# Substitutions in a minibinder against an IclR-type HTH protein

The target, from an HTH iclR-type domain-containing protein: MGSVYSRTKAAAHAHVQASGIKERLKDVVARLLRDGRKLTREEIAKEGGLKLASVCSVVNALIAQGDLKRAGTKRNPETGMQNELVSLA

The starting design, a 90-residue minibinder: MARLRRLLRKSHKPIVANFAYSILPGEGDYEAYERAYLRALRRSRSADEFADGVVDAFSEIGDFSEEARRRMRRALRRLWRRKARRARRR

Predicted structure:
Amino acid sequence: MGSVYSRTKAAAHAHVQASGIKERLKDVVARLLRDGRKLTREEIAKEGGLKLASVCSVVNALIAQGDLKRAGTKRNPETGMQNELVSLA
Amino acid sequence: MARLRRLLRKSHKPIVANFAYSILPGEGDYEAYERAYLRALRRSRSADEFADGVVDAFSEIGDFSEEARRRMRRALRRLWRRKARRARRR
């Protein structure tokens, strides 16, 4: 009963760590969007100290799940482009 | 011009992030779009070449509606022209 689990503990530990990182990323994003805040993916990455690639992936997944929603756009003063805002659904 | 390309390289993260939200319900190879943007930028000599080059490169990675492609092209042309004005300042 216990010996097989002993040998696979490292694999289970790595899986738990990956799940924990994903959950922490989602928690950080949700906290940044509290109180009706609307932010772009770049702003979420900056305020949360997160990699932009990770934020894009997590935000897109959360929109698909219905946990976040698209909330208009705002102009980026550095680029002059309209960037999508997101908020809690 | 080298200065203009530097300004457009410096701006790439919000450009790519903006277009990633238009592409993917739940899928994102952000780094593929990043590489495609930078490659297209390297080849570009005008606002139209830049806009066409980036839209074409992104369309090889993701599916975009005709409206999304039109919107992207317009935005990229404006960006090139804005940075070109900036690159002329001392």

The target's site ran from a helical face (R41, E42, L52, A53, C56, N60) across strands and a loop (R70 and R75 through E84). The binder met it mainly with helix 1, flanked by helices 2 and 4.

All structures and binding changes here were computed, and none was checked by experiment. Each variant was made from the best design so far, the incumbent, and compared with it. Residues belong to the binder unless marked as the target's.

## A20->Y

A20->Y was predicted to be harmful. The helix 1 alanine had only grazed target N60, and the tyrosine variant could not be placed reliably. There may be too little room here for a ring.

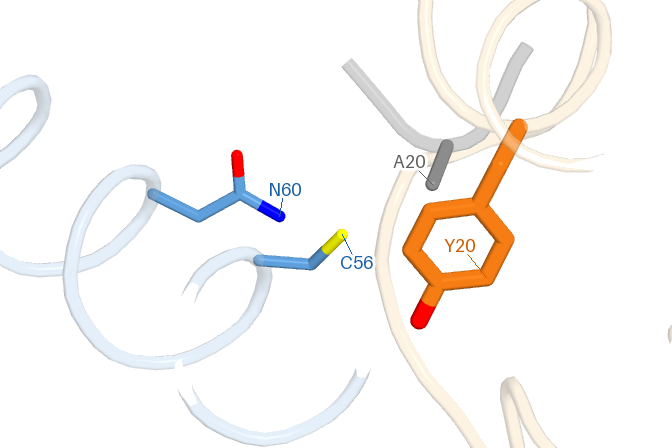
A20->Y near target C56 and N60, with the old side chain gray, the new one orange and target residues blue. Only one of the repeated predictions is pictured each time, with dashes for its possible hydrogen bonds; some don't hold up in repeat predictions, and the text doesn't count them.

## L79->F

The calculation was indifferent to L79->F, so leucine stayed. On helix 4, leucine rested against target T79, while phenylalanine also reached target M81. That wider contact brought no evident benefit.

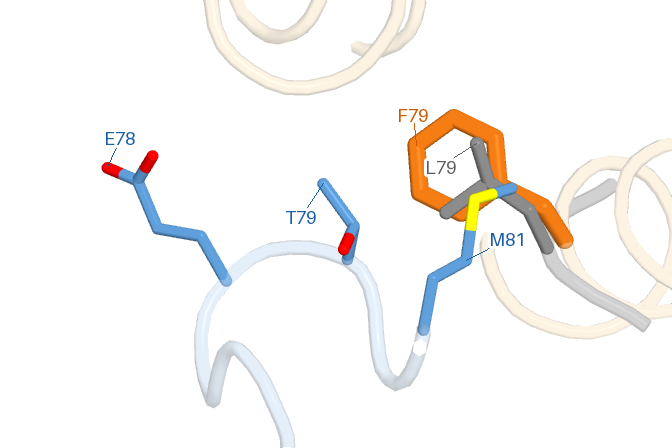
L79->F beside target E78, T79 and M81.

## A20->Q + K83->H

A20->Q + K83->H was disfavored by the calculation. K83, on helix 4, had hydrogen-bonded to the backbone of target E78, but the variant gave no dependable binding geometry. Enlarging A20 had now fared badly twice, suggesting crowding, though histidine may have contributed.

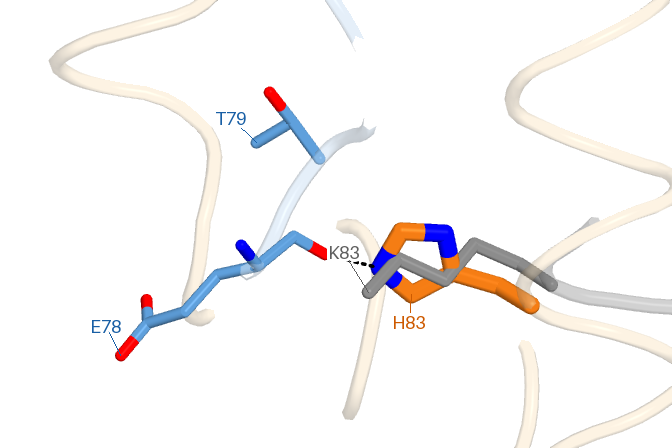
K83->H with target E78 and T79.

## F19->G + V54->I

F19->G + V54->I was expected to give a weaker binder. F19 had leaned on target M81, while V54, in helix 3, had no consistent target partner. The new arrangement was uncertain, but glycine removes a nonpolar side chain and could also loosen helix 1.

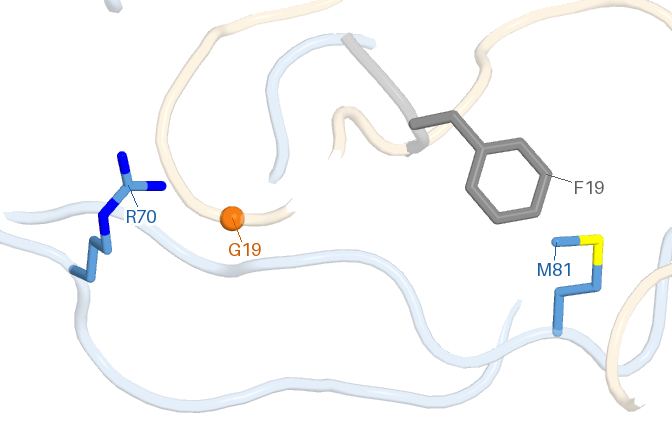
F19->G overlaid on the earlier design's pose, near target R70 and M81.

## K83->R

K83->R was predicted to be harmless but no better, and was not kept. Arginine preserved the positive charge and the bond to target E78's backbone. Elsewhere, A20 gained contact with target C56 and N60, and Y30 traded target L52 for target S57.

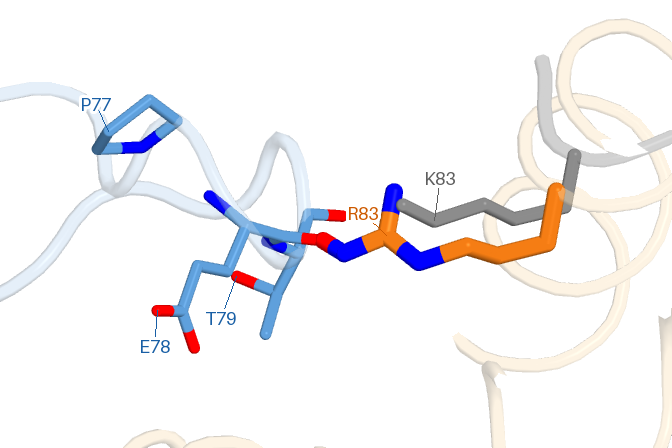
K83->R alongside target P77, E78 and T79.

## Y30->F + K83->L

The calculation favored Y30->F + K83->L, which became the incumbent. On helix 2, F30 kept tyrosine's contacts with target L52 and A53 and added target C56. A ring without a hydroxyl plausibly suits this largely nonpolar patch.

L83 gave up the bond to target E78's backbone, but R86 supplied one instead. L79 also reached target M81, and R82 met target G80. Neither substitution can be credited alone.

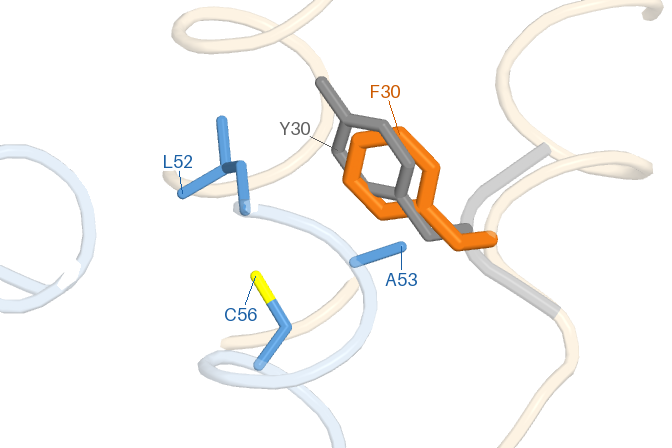
Y30->F against target L52, A53 and C56.

## P14->A + F19->Y + S22->D

Weaker binding was predicted for P14->A + F19->Y + S22->D, all in helix 1. P14 had touched target E42, F19 had touched target M81, and S22 had hydrogen-bonded to target R41 and R70. With no trustworthy model of the new complex, the cause remained unclear.

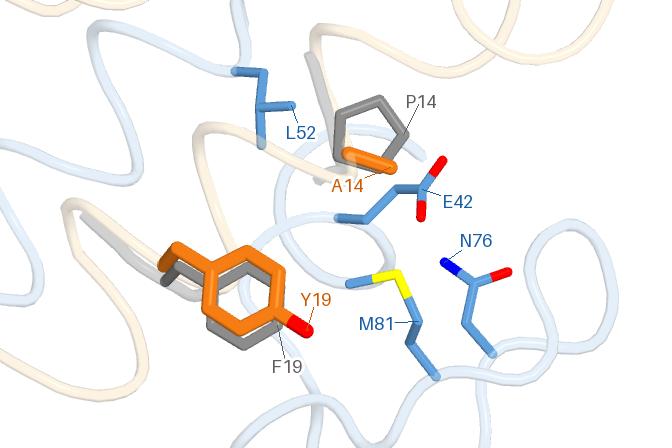
P14->A and F19->Y among target E42, L52, N76 and M81.

## S22->Q

S22->Q came out neutral in the calculation, and serine stayed. Glutamine exchanged the hydrogen bonds to target R41 and R70 for contact with target N83 and E84, while N18 stopped resting on target N83. Gains and losses may have cancelled.

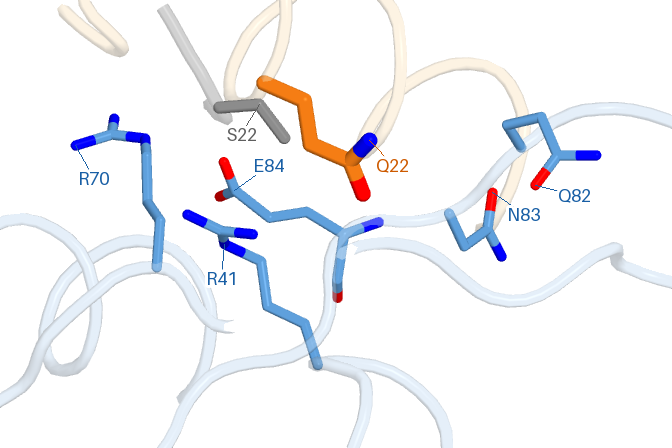
S22->Q with target R41, R70, N83 and E84.

## Y21->N

On its own, Y21->N was predicted to be harmful. The helix 1 tyrosine had lain against target C56 and made a backbone hydrogen bond with target N60. Asparagine bonded to target E84 instead, and N18 lost its packing against target N83. A new polar bond apparently could not replace what the aromatic residue provided.

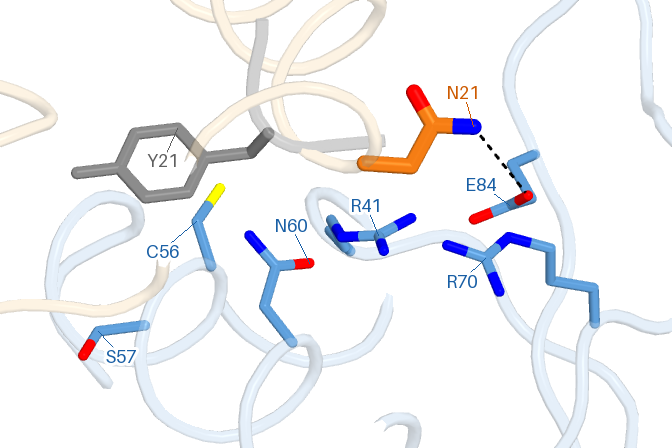
Y21->N amid target C56, N60 and E84.

## S22->N + L79->M

The calculation disfavored S22->N + L79->M. Asparagine lost serine's bonds to target R41 and R70 and found no lasting replacement, whereas methionine kept leucine's contacts with target T79 and M81. That points to position 22 without isolating it.

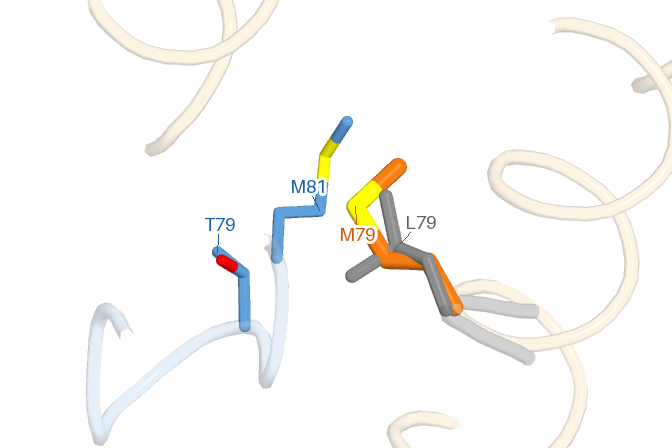
L79->M next to target T79 and M81.

## L24->H + G28->E

L24->H + G28->E left predicted binding about the same and was set aside. Both sit in the loop after helix 1. Histidine, like leucine, only brushed target N60, and neither residue at position 28 engaged the target consistently. A new salt bridge from E27 to target K51 and contact between A20 and target R41 gave no net advantage.

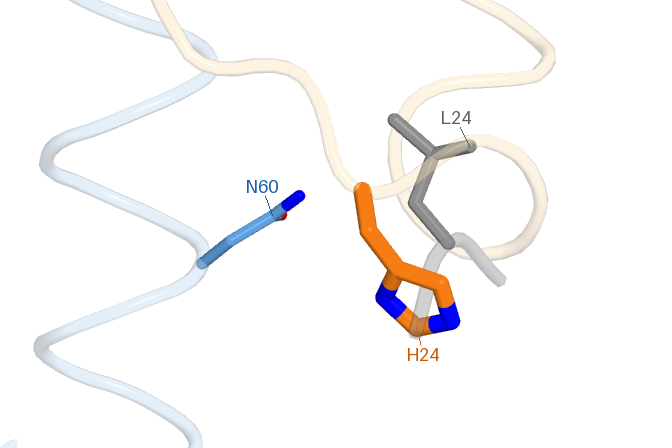
L24->H near target N60.

## K13->W + E27->V + R82->N

K13->W + E27->V + R82->N was expected to be a far weaker binder. K13 had skimmed target L52, loop residue E27 had formed a salt bridge with target K22, and R82 had touched target G80 near the like charge of target R75. The variant's placement was unresolved. Losing the salt bridge or forcing a bulky ring onto helix 1 could each have hurt.

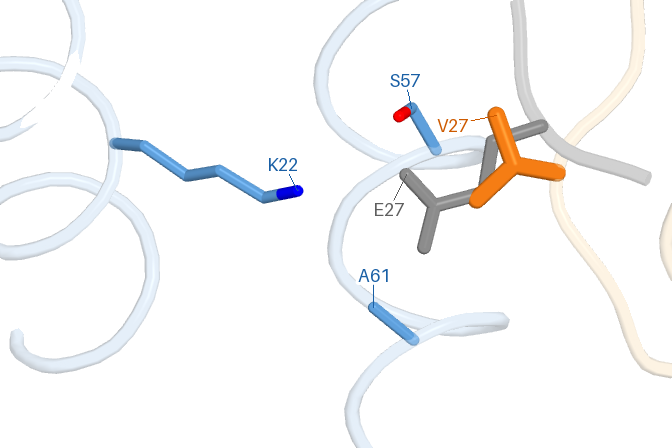
E27->V overlaid on the earlier design's pose, with target K22, S57 and A61.

## Y21->F + S22->E

Y21->F + S22->E was predicted to be helpful and was carried forward. F21 retained the contact with target C56 and the backbone bond with target N60, and now nestled against that asparagine too. E22 replaced serine's bonds with one to target E84's backbone and lay against target R41, whose positive charge may suit it. G26 gained a backbone bond with target N60, while N18 lost its packing against target N83. The gain belongs to the pair.

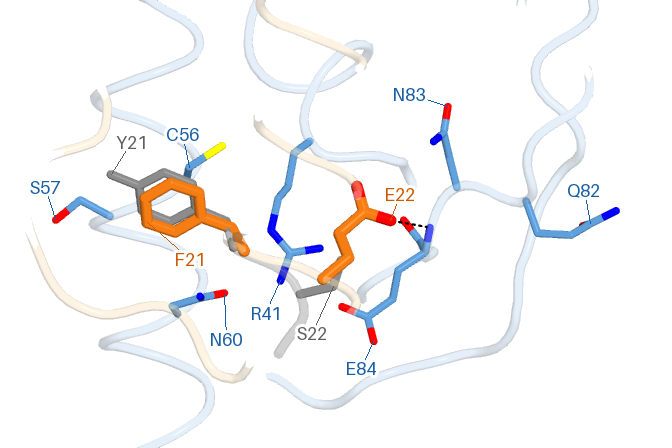
Y21->F and S22->E with target R41, C56, N60 and E84.

## S11->L + F19->L + E22->S

Stronger binding was expected from S11->L + F19->L + E22->S, the next incumbent. S11 had lacked a regular partner, but leucine reached target E78 and T79, extending helix 1's footprint, although I15 let go of target T79. L19 still met target M81, so that contact did not require a ring.

S22 regained its backbone bond with target R70 and still touched target E84. The added nonpolar surface at position 11 is a plausible explanation, but it was not tested alone.

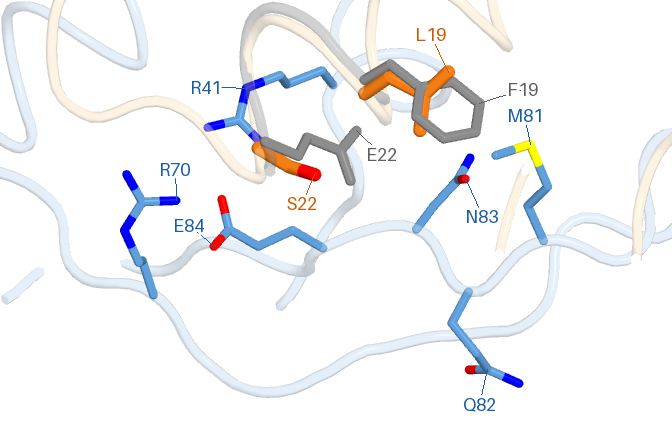
F19->L and E22->S near target R41, R70, M81 and E84.

## L24->T + F30->V

L24->T + F30->V was computed to be harmful. Threonine lost leucine's faint contacts with target N60 and R70. Where F30 had spanned target A53 and C56, valine reached only the alanine, and F21 lost its backbone bond with target N60. Valine was probably too short for the patch, though threonine may share the blame.

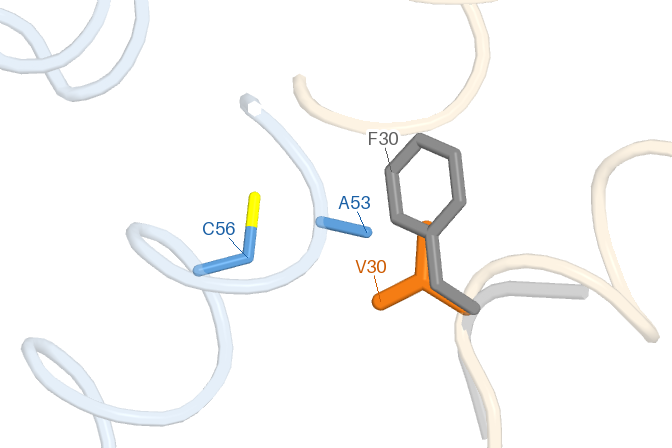
F30->V facing target A53 and C56.

## A17->N + S22->Q

A17->N + S22->Q made little predicted difference and was not adopted. On helix 1, A17 had touched only target L52; asparagine added target R41 and C56 and a hydrogen bond to target E42. Q22 left target R70 for target N83 and the backbone of target E84. Meanwhile, P14 shifted from target E42 to target T79 and I15 lost target M81, perhaps offsetting the gains.

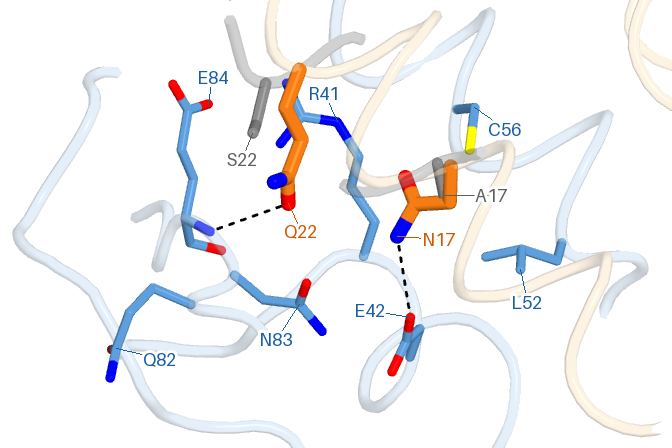
A17->N and S22->Q among target R41, E42, L52, C56, N83 and E84.

## L24->P

The calculation strongly favored L24->P, and it was kept. Leucine had only grazed target N60 and R70, and proline made no persistent contact. S22 gained a hydrogen bond to target R41 while I15 lost target M81, which hardly explains so large an effect. Proline restricts the backbone and may have held the loop in a shape suited to binding.

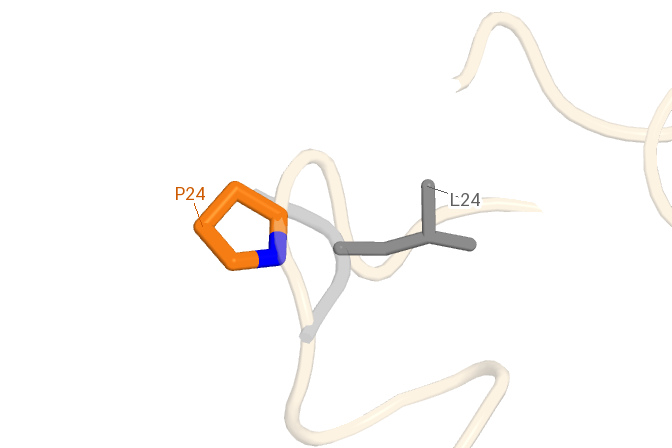
L24->P, with no target residue close enough to draw.

## The final design

The best design overall: MARLRRLLRKLHKPIVANLAFSIPPGEGDFEAYERAYLRALRRSRSADEFADGVVDAFSEIGDFSEEARRRMRRALRRLWRRLARRARRR

It carried S11->L + F19->L + Y21->F + L24->P + Y30->F + K83->L. Its interface was modelled with confidence, and it was predicted to bind far better than the start.

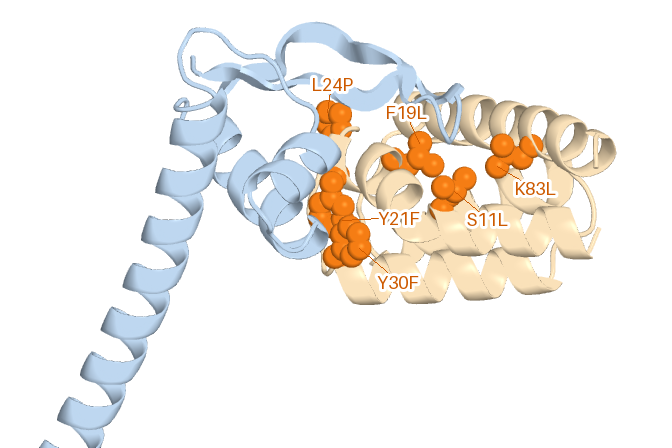
The final complex, with the target pale blue, the binder pale orange and side chains that differ from the start as orange spheres.

## What this target wants

The predictions favor nonpolar cover on two patches. On the helical face, that means aromatic rings at binder positions 21 and 30, together covering target L52, A53 and C56. Around target E78, T79 and M81, leucines at positions 11, 19 and 79 suffice.

The favored design adds hydrogen bonds, many involving backbone: N18 with target Q82 and N83, F21 and G26 with target N60, and R82 and R86 with target T79 and E78, respectively. Position 22 accepts serine, glutamine or glutamate, polar residues that stayed engaged with the target. Proline is strongly preferred at loop position 24, despite having no target partner.

The predictions argue against small replacements for the ring at 21 and, less certainly because other substitutions came along, against valine at 30, glycine at 19 and asparagine or aspartate at 22. They favor keeping position 20 small, and they do not reliably reward extra contacts alone.